Mutating an antibody against a TopBP1 BRCT domain

The starting design was an antibody Fv that sat across helices and loops of a BRCT domain from Xenopus laevis DNA topoisomerase 2-binding protein 1-A. All structures and binding effects here came from computation, not measurement.

Target: VYNMAMADVTISCTSLDKETREDVHHYVQIMGGCVYRDLNVSVTHLIAGEVGSKKYLVAASLEKPILLPSWVKELWEKSNQRIIRYSDV

Starting design: VH: QVQLVQSGSEVKKPGASVKVSCKASGYTSGNYYISWVRQAPGQGLEWMGWIYSDGGMAKYGNNLQGRVTVTTDTSTATAYMEVRSLTSDDTAVYYCARRPLLPKYKGDEVWGQGTLVTVSS VL: DVVMTQSPLSLPVTLGQPASISCRSSQSLVDDDGVSWLNWFQQRPGQSPRRLIYKASNRDSGVPDRFSGSGSGTTFTLKISRVEAEDVGIYYCMQDYHSPRTFGQGTKVEIK

In silico complex, binder last:
Amino acid sequence: VYNMAMADVTISCTSLDKETREDVHHYVQIMGGCVYRDLNVSVTHLIAGEVGSKKYLVAASLEKPILLPSWVKELWEKSNQRIIRYSDV
Amino acid sequence: QVQLVQSGSEVKKPGASVKVSCKASGYTSGNYYISWVRQAPGQGLEWMGWIYSDGGMAKYGNNLQGRVTVTTDTSTATAYMEVRSLTSDDTAVYYCARRPLLPKYKGDEVWGQGTLVTVSS
Amino acid sequence: DVVMTQSPLSLPVTLGQPASISCRSSQSLVDDDGVSWLNWFQQRPGQSPRRLIYKASNRDSGVPDRFSGSGSGTTFTLKISRVEAEDVGIYYCMQDYHSPRTFGQGTKVEIK
């Protein structure tokens, strides 16, 4: 294992089309992170494509970070060139 | 209210390229998708591609994947679509559309006025 | 590609009467949250398309409440409770869950 940019990251997704969700899951996992279908206490970040889903509202009320899929892609691009520690972007 | 203003109509010869711009006018903020859709004369709608406003991810229609590029310029709030290797089958009105992604905007979708691209010899 | 099939393709209607348009997808449009990714668009003559309904049943801002969407999974319906003259145009369903995004053939609504 040589890419751990998301070792402390656990995500759930909401409001993403199928291909985007599969890409996000793939990249988070190869960066050492975890993916859960449901929003639970272990989830550190919600990846959302749109506002207004039930997951979105719960994550907002709990003040969990809510980020676009591009955040995952950006971290992959940075980490793929070298080992990068997790960051809260 | 945001409005999308597209570049003017164009006449091109087969084999050329066209680049259509789509600029958000008025006050804009936040993240959104930009989608591109075309409509040949008398025909239905065909989805061409989309891109996040930050330029991070782009997806394309299968039948156009090799000839279409979508980009954004966040400093000017402008999205672009380029179609290369034009043929007469590419004659159509090209529309851009914007959908807000996160938090301060509702899920309303806004469309540009359309850009007619005519490909003829 | 996911095929979106509309019925009918031509719909002559009487002012003040209800109208109904069906849309069927070749694959389920349901995401992990149980939401169906089906949109309805209206294109009035000479105008750009306008989204009416997203996620099967939600009206966009400014869309009159005589428009309603229903259905889930693979079968969807757009209803106009009382047709007005301004409702003339072509209506499209569109799915944006599967790549590539695809439209139905369109339903032309006109006053008879």
């Amino acid at each position: 294992v040589y890419n751990m940019a998301m070792a402390d990251v656990t995500i759930s997704c909401t409001s993403l089309d199928k291909e985007t969700r599969e890409d996000v899951h793939h990249y988070v996992q190869i960066m050492g992170g975890c993916v859960y279908r449901d929003l639970n206490v272990s989830v550190t970040h919600l990846i959302a494509g749109e506002v207004g889903s039930k997951k979105y509202l719960v994550a907002a009320s709990l003040e969990k970070p809510i980020l676009l899929p591009s955040w995952v892609k950006e971290l992959w691009e940075k980490s793929n060139q070298r080992i990068i520690r997790y960051s809260d972007v | 209210q945001v409005q999308l203003v597209q570049s003017g109509s164009e006449v091109k010869k087969p084999g050329a390229s066209v680049k259509v711009s789509c600029k958000a006018s008025g006050y804009t903020s936040g993240n959104y998708y930009i989608s591109w859709v075309r409509q040949a004369p008398g025909q239905g709608l065909e989805w061409m591609g989309w891109i996040y406003s930050d330029g991070g991810m782009a997806k394309y229609g299968n039948n156009l994947q090799g000839r279409v590029t979508v980009t954004t310029d966040t400093s000017t709030a402008t999205a672009y679509m380029e179609v290369r290797s034009l043929t007469s089958d590419d004659t159509a009105v090209y529309y851009c559309a914007r959908r807000p992604l996160l938090p301060k905007y509702k899920g309303d979708e806004v469309w540009g006025q359309g850009t007619l691209v005519t490909v003829s010899s | 590609d996911v095929v979106m099939t509309q019925s009918p393709l031509s719909l002559p209607v009487t002012l003040g009467q209800p109208a109904s348009i069906s849309c069927r997808s070749s694959q389920s449009l349901v995401d992990d949250d149980g939401v169906s990714w089906l949109n309805w668009f209206q294109q009035r003559p000479g105008q750009s398309p306008r989204r009416l309904i997203y996620k099967a049943s939600n009206r966009d801002s400014g869309v009159p409440d005589r428009f309603s969407g229903s259905g889930s999974g693979t079968t969807f319906t757009l209803k106009i409770s009382r047709v007005e003259a301004e409702d003339v145009g072509i209506y499209y369903c569109m799915q944006d869950y599967h790549s590539p995004r695809t439209f139905g053939q369109g339903t032309k609504v006109e006053i008879k």

H: and L: mark the antibody's heavy and light chains, each numbered sequentially; residues without a prefix belong to the target. The heavy chain's second binding loop, CDR-H2, lay against Pro69, Ser70 and Lys73, while CDR-H3 reached Glu50, Val51 and Leu68. The light chain covered Thr14 through Glu19, along with Arg21 and Lys55. Each new design was built on the best so far, called the template.

With leucine in place of H:Gly56, threonine in place of L:Ser99 and tyrosine in place of L:Arg101, predicted affinity went up. Glycine had offered only a backbone hydrogen bond to Lys73, whereas leucine packed against Ser70 and Glu74. In CDR-L3, threonine kept serine's hydrogen bond to Glu19, and tyrosine packed and hydrogen-bonded with Asp17 where arginine had made no lasting contact. The added surface probably helped, though no single mutation could be credited. This became the template.

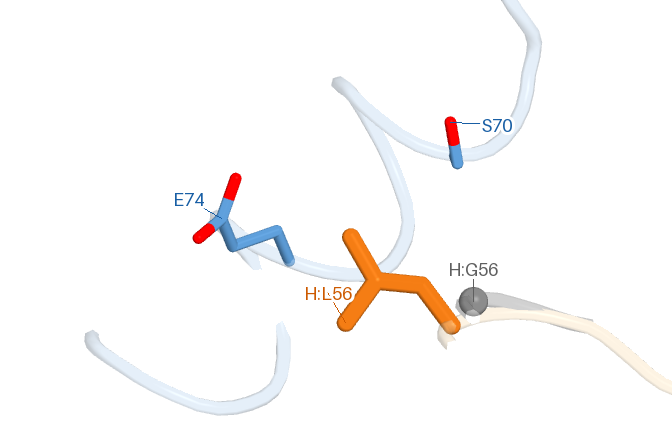
Leucine in place of H:Gly56 near Ser70 and Glu74, with the old side chain gray, the new one orange and target residues blue. In every panel, a dashed line is a polar contact in that particular model; the discussion ignores those that don't recur across predictions.

Engineering in tryptophan in place of H:Tyr52 and leucine in place of L:Thr99 made a far looser predicted partner. Tryptophan still touched Pro69 and Ser70, but H:Met57 lost both, perhaps displaced by the larger ring. Leucine lay against Glu19 with no hydroxyl to hydrogen-bond to it. The template stayed.

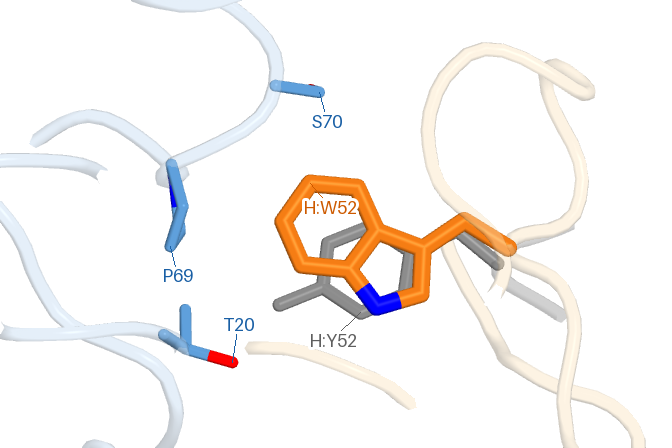
Tryptophan in place of H:Tyr52, with Thr20, Pro69 and Ser70.

For the design with tyrosine in place of H:Leu101, aspartate in place of H:Pro103 and tryptophan in place of L:Tyr97, computed binding seemed weaker than the template's. The new tyrosine added a hydrogen bond to the Ala48 backbone, and aspartate, like proline, only grazed Val51. Tryptophan preserved the packing on Asp17 and Lys18 but lost the hydrogen bond to Arg21, a possible cost of giving up tyrosine's hydroxyl.

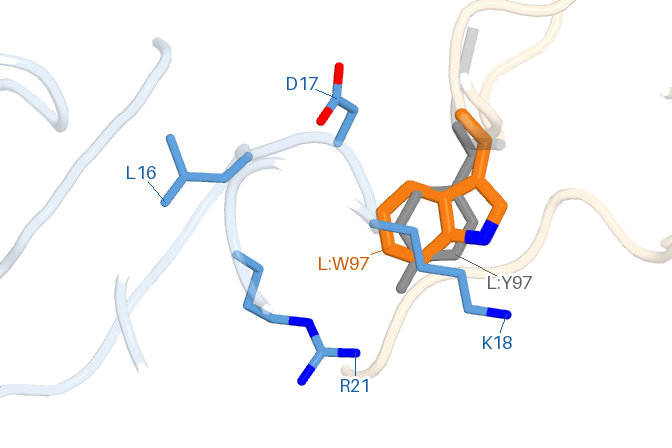
Tryptophan in place of L:Tyr97, with Asp17, Lys18 and Arg21.

Glycine in place of H:Tyr105 and glutamate in place of L:Asp33 left predicted binding about unchanged. The tyrosine had only brushed Val51, so there was little to lose. In CDR-L1, the longer glutamate kept the hydrogen bond to Thr14 and added one to the Ser15 backbone, but gave up the salt bridge with Lys55. Gains and losses may have cancelled, and neither mutation was kept.

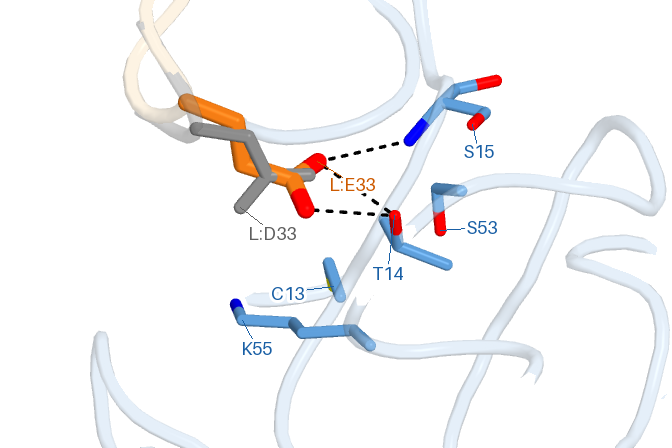
Glutamate in place of L:Asp33, with Thr14, Ser15 and Lys55.

Under tyrosine in place of H:Pro103 and serine in place of L:Asp96, modelled affinity rose. The contacts did not explain why: old and new residues alike hardly reached Val51 and Asp17, respectively. H:Arg99 gained packing on Glu50, while a few other contacts slipped away. Removing a negative charge near Asp17 may have eased repulsion. Both mutations joined the template.

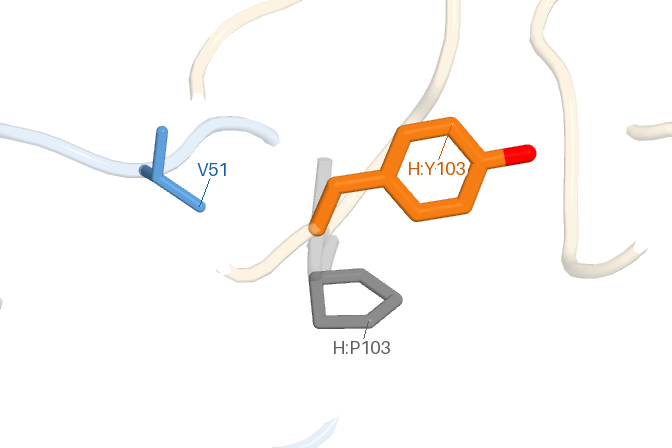
Tyrosine in place of H:Pro103, near Val51.

Given phenylalanine in place of H:Tyr52, alanine in place of L:Asp33 and leucine in place of L:Tyr97, the antibody was predicted to hold the target far more loosely. Phenylalanine traded Pro69 for Ser70. Alanine, short and uncharged, lost both the Thr14 hydrogen bond and the Lys55 salt bridge. Leucine kept only the backbone hydrogen bond to Lys18, without the ring's packing or its link to Arg21.

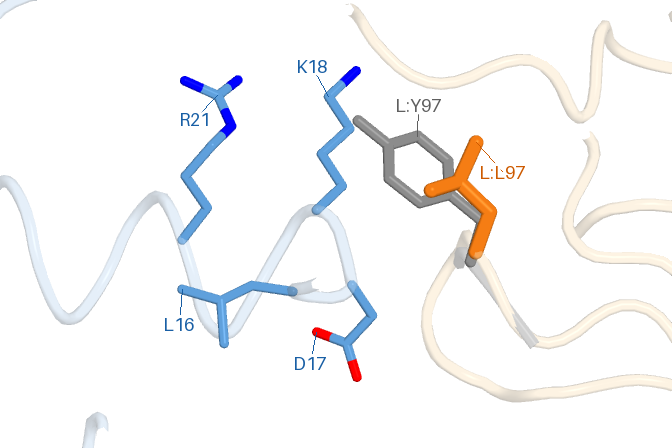
Leucine in place of L:Tyr97, with Asp17, Lys18 and Arg21.

With serine in place of both L:Tyr97 and L:Thr99, expected binding strength fell far below the template's. L:Ser97 still bonded backbone to backbone with Lys18, but no longer packed on Asp17 and Lys18 or reached Arg21. L:Ser99 stayed against Glu19, now with a backbone hydrogen bond. The missing ring was the likelier cause, since a hydroxyl on so short a side chain could not span the same distance.

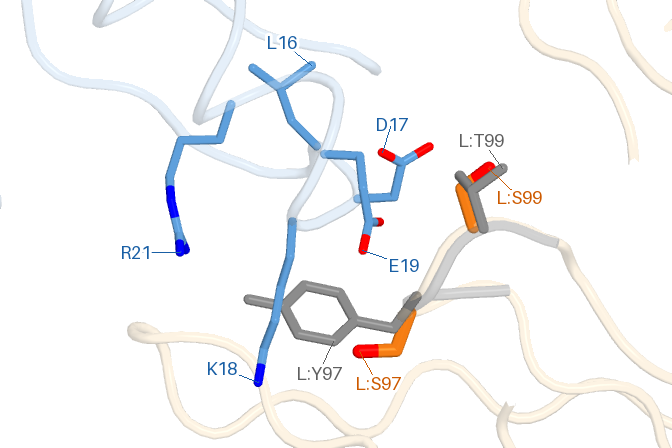
Serine in place of L:Tyr97 and L:Thr99, with Asp17, Lys18, Glu19 and Arg21.

Serine in place of H:Arg99 and arginine in place of L:Tyr97 weakened predicted binding. Serine gave up the salt bridge and packing with Glu50. The incoming arginine held on to Lys18 and hydrogen-bonded to the Leu16 backbone, but put a positive charge beside Arg21, tyrosine's former partner. Both mutations plausibly worsened the match of charges.

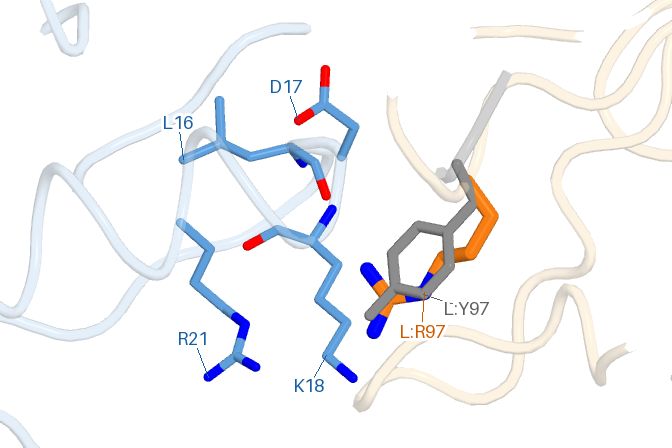
Arginine in place of L:Tyr97, with Leu16, Lys18 and Arg21.

With isoleucine in place of H:Leu101 and phenylalanine in place of H:Tyr103, computed affinity went down. Isoleucine kept the contact with Leu68, and phenylalanine packed on Ala48, Tyr56 and Ile66, where tyrosine had merely skimmed Val51. However, H:Leu102 lost Ala48, H:Arg99 its packing on Glu50, and H:Met57 its contact with Lys73. The new packing may have come at the expense of the existing fit.

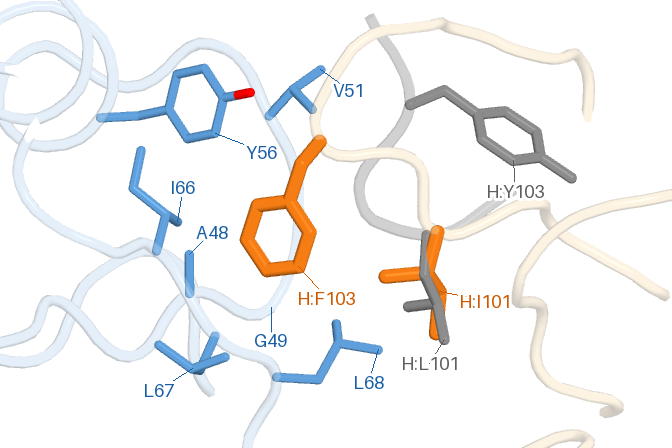
Phenylalanine in place of H:Tyr103 and isoleucine in place of H:Leu101, with Ala48, Tyr56, Ile66 and Leu68.

Building in tryptophan in place of H:Leu56, methionine in place of H:Leu101 and tyrosine in place of H:Leu102 gave a much looser partner in the models. Tryptophan shifted along the helix to Glu74, Glu77 and Lys78, and methionine kept Leu68 while adding Gly49. The starkest change was at H:102. Leucine had nestled among Ala48, Glu50, Val51, Leu67 and Leu68, yet tyrosine made no stable contact, suggesting that this largely hydrophobic site could not take the ring.

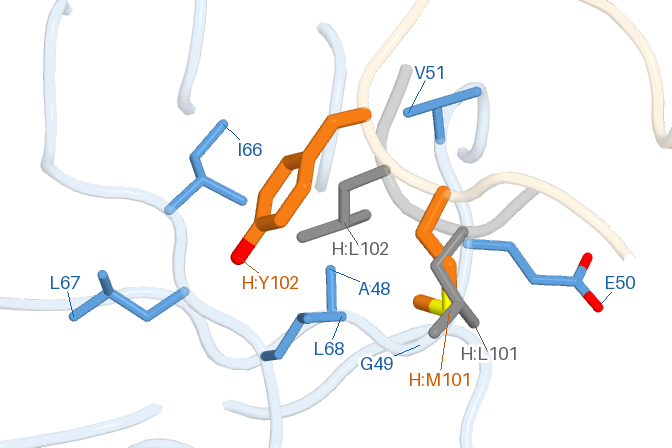
Tyrosine in place of H:Leu102 and methionine in place of H:Leu101, with Ala48, Val51, Leu67 and Leu68.

The design with asparagine in place of H:Asp54 and glycine in place of L:Ser96 had lower predicted binding strength than the template. Asparagine kept the hydrogen bond to Ser70, and glycine remained at the fringe of Asp17, so the contacts offered no clear reason. A neutral amide may have been a weaker acceptor than aspartate, or glycine may have loosened CDR-L3.

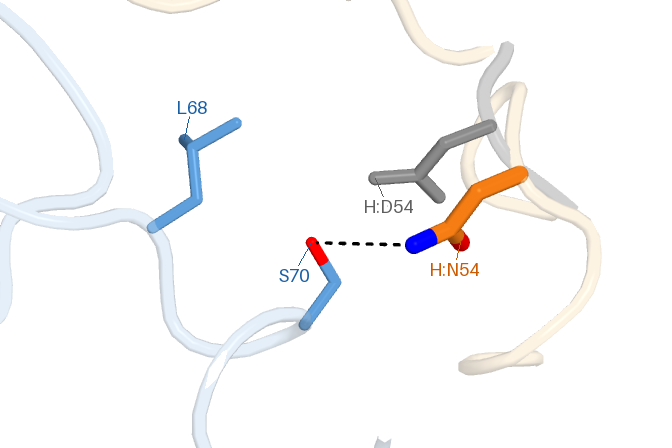
Asparagine in place of H:Asp54, with Leu68 and Ser70.

Lysine in place of H:Leu102 and arginine in place of H:Lys106 greatly weakened modelled binding. The new lysine lost leucine's packing and only glanced off Val51, while arginine dropped the Val51 contact that H:Lys106 had made. Burying a charge among hydrophobic side chains is costly, which probably kept lysine out of the site.

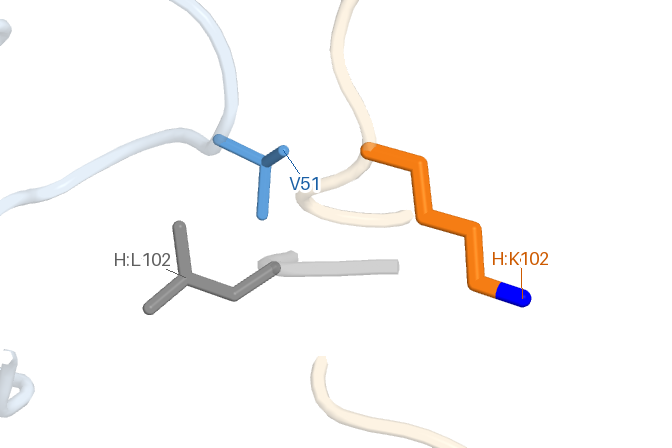
Lysine in place of H:Leu102 near Val51, with the old binder laid onto the new pose.

Under tryptophan in place of H:Leu56 and lysine in place of H:Leu102, predicted affinity dropped sharply. Tryptophan packed on Ser70, Glu74 and Glu77 but lacked the backbone hydrogen bond to Lys73. Lysine scarcely met Glu50 and Val51, so even a nearby acid did not hold it. A large loss had now accompanied every replacement of H:Leu102, pointing to that leucine as an anchor, although it was never mutated alone.

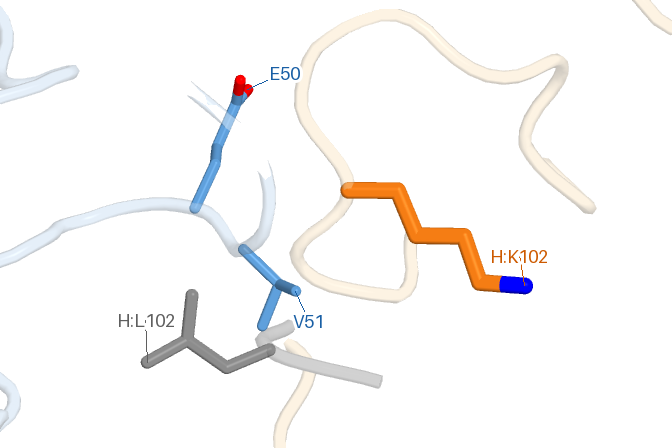
Lysine in place of H:Leu102 near Glu50 and Val51, with the old binder laid onto the new pose.

With asparagine in place of H:Tyr103 and serine in place of L:Thr99, the antibody was an essentially unchanged partner by prediction. Asparagine stayed as marginal to Val51 as tyrosine had been, and serine lost packing on Glu19 but kept the hydrogen bond. This suggested that neither the ring nor threonine's methyl was essential, and that the earlier large loss with two serines arose mainly at L:97. The template stayed.

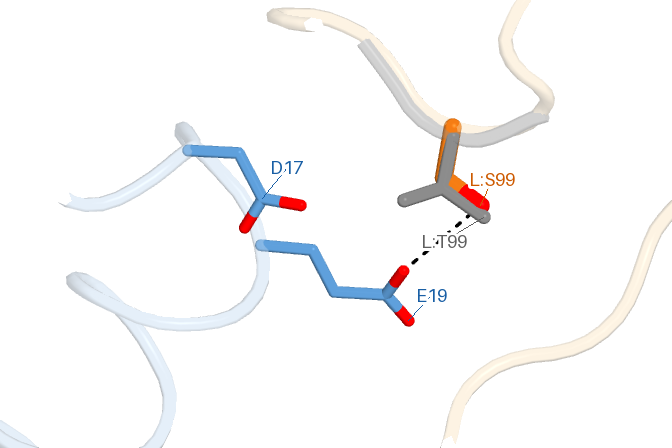
Serine in place of L:Thr99, with Asp17 and Glu19.

For glutamate in place of H:Tyr52, aspartate in place of H:Leu56 and valine in place of L:Tyr97, predicted binding seemed far weaker than the template's. No reliable pose emerged, so the new contacts could not be read. Presumably the acids suited neither the hydrophobic Leu68 and Pro69 nor the negative Glu74, and valine was too small to replace tyrosine.

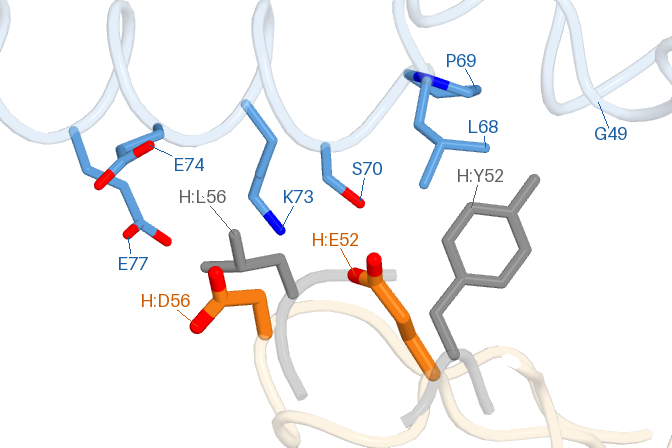
Glutamate in place of H:Tyr52 and aspartate in place of H:Leu56, laid onto the earlier design's pose near Leu68, Pro69, Ser70 and Glu74.

The best design overall carried H:Leu56, H:Tyr103, L:Ser96, L:Thr99 and L:Tyr101. It was predicted to bind far better than the start, with a confidently modelled interface.

Final design: VH: QVQLVQSGSEVKKPGASVKVSCKASGYTSGNYYISWVRQAPGQGLEWMGWIYSDGLMAKYGNNLQGRVTVTTDTSTATAYMEVRSLTSDDTAVYYCARRPLLYKYKGDEVWGQGTLVTVSS VL: DVVMTQSPLSLPVTLGQPASISCRSSQSLVDDDGVSWLNWFQQRPGQSPRRLIYKASNRDSGVPDRFSGSGSGTTFTLKISRVEAEDVGIYYCMQSYHTPYTFGQGTKVEIK

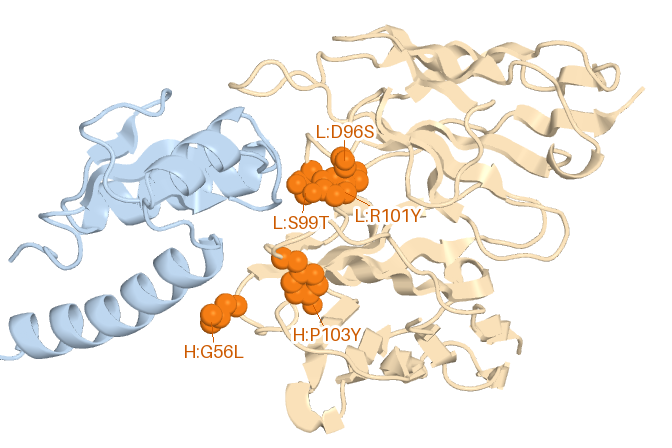
The final complex, with the target pale blue, the binder pale orange and side chains that differ from the start as orange spheres.

Because mutations always came in groups, the lessons for single positions remained inferences. The predictions favored leucine at H:102 in the site around Val51 and Leu68, leucine beside it at H:101, and tyrosine at L:97 to pack on Asp17 and Lys18 while reaching Arg21. Along the Pro69 helix they favored tyrosine at H:52, aspartate at H:54 and leucine at H:56. The polar contacts called for arginine at H:99 facing Glu50, an acid at L:33 near Thr14 and Lys55, a small hydroxyl side chain at L:99 for Glu19, and tyrosine at L:101 for Asp17, with neutral serine nearby at L:96. H:103 and H:105 appeared more forgiving, though extra packing from H:103 brought no gain. The predictions argued against charge or a bulky ring at H:102, tryptophan or acids at H:52 and H:56, and every replacement tried for L:Tyr97.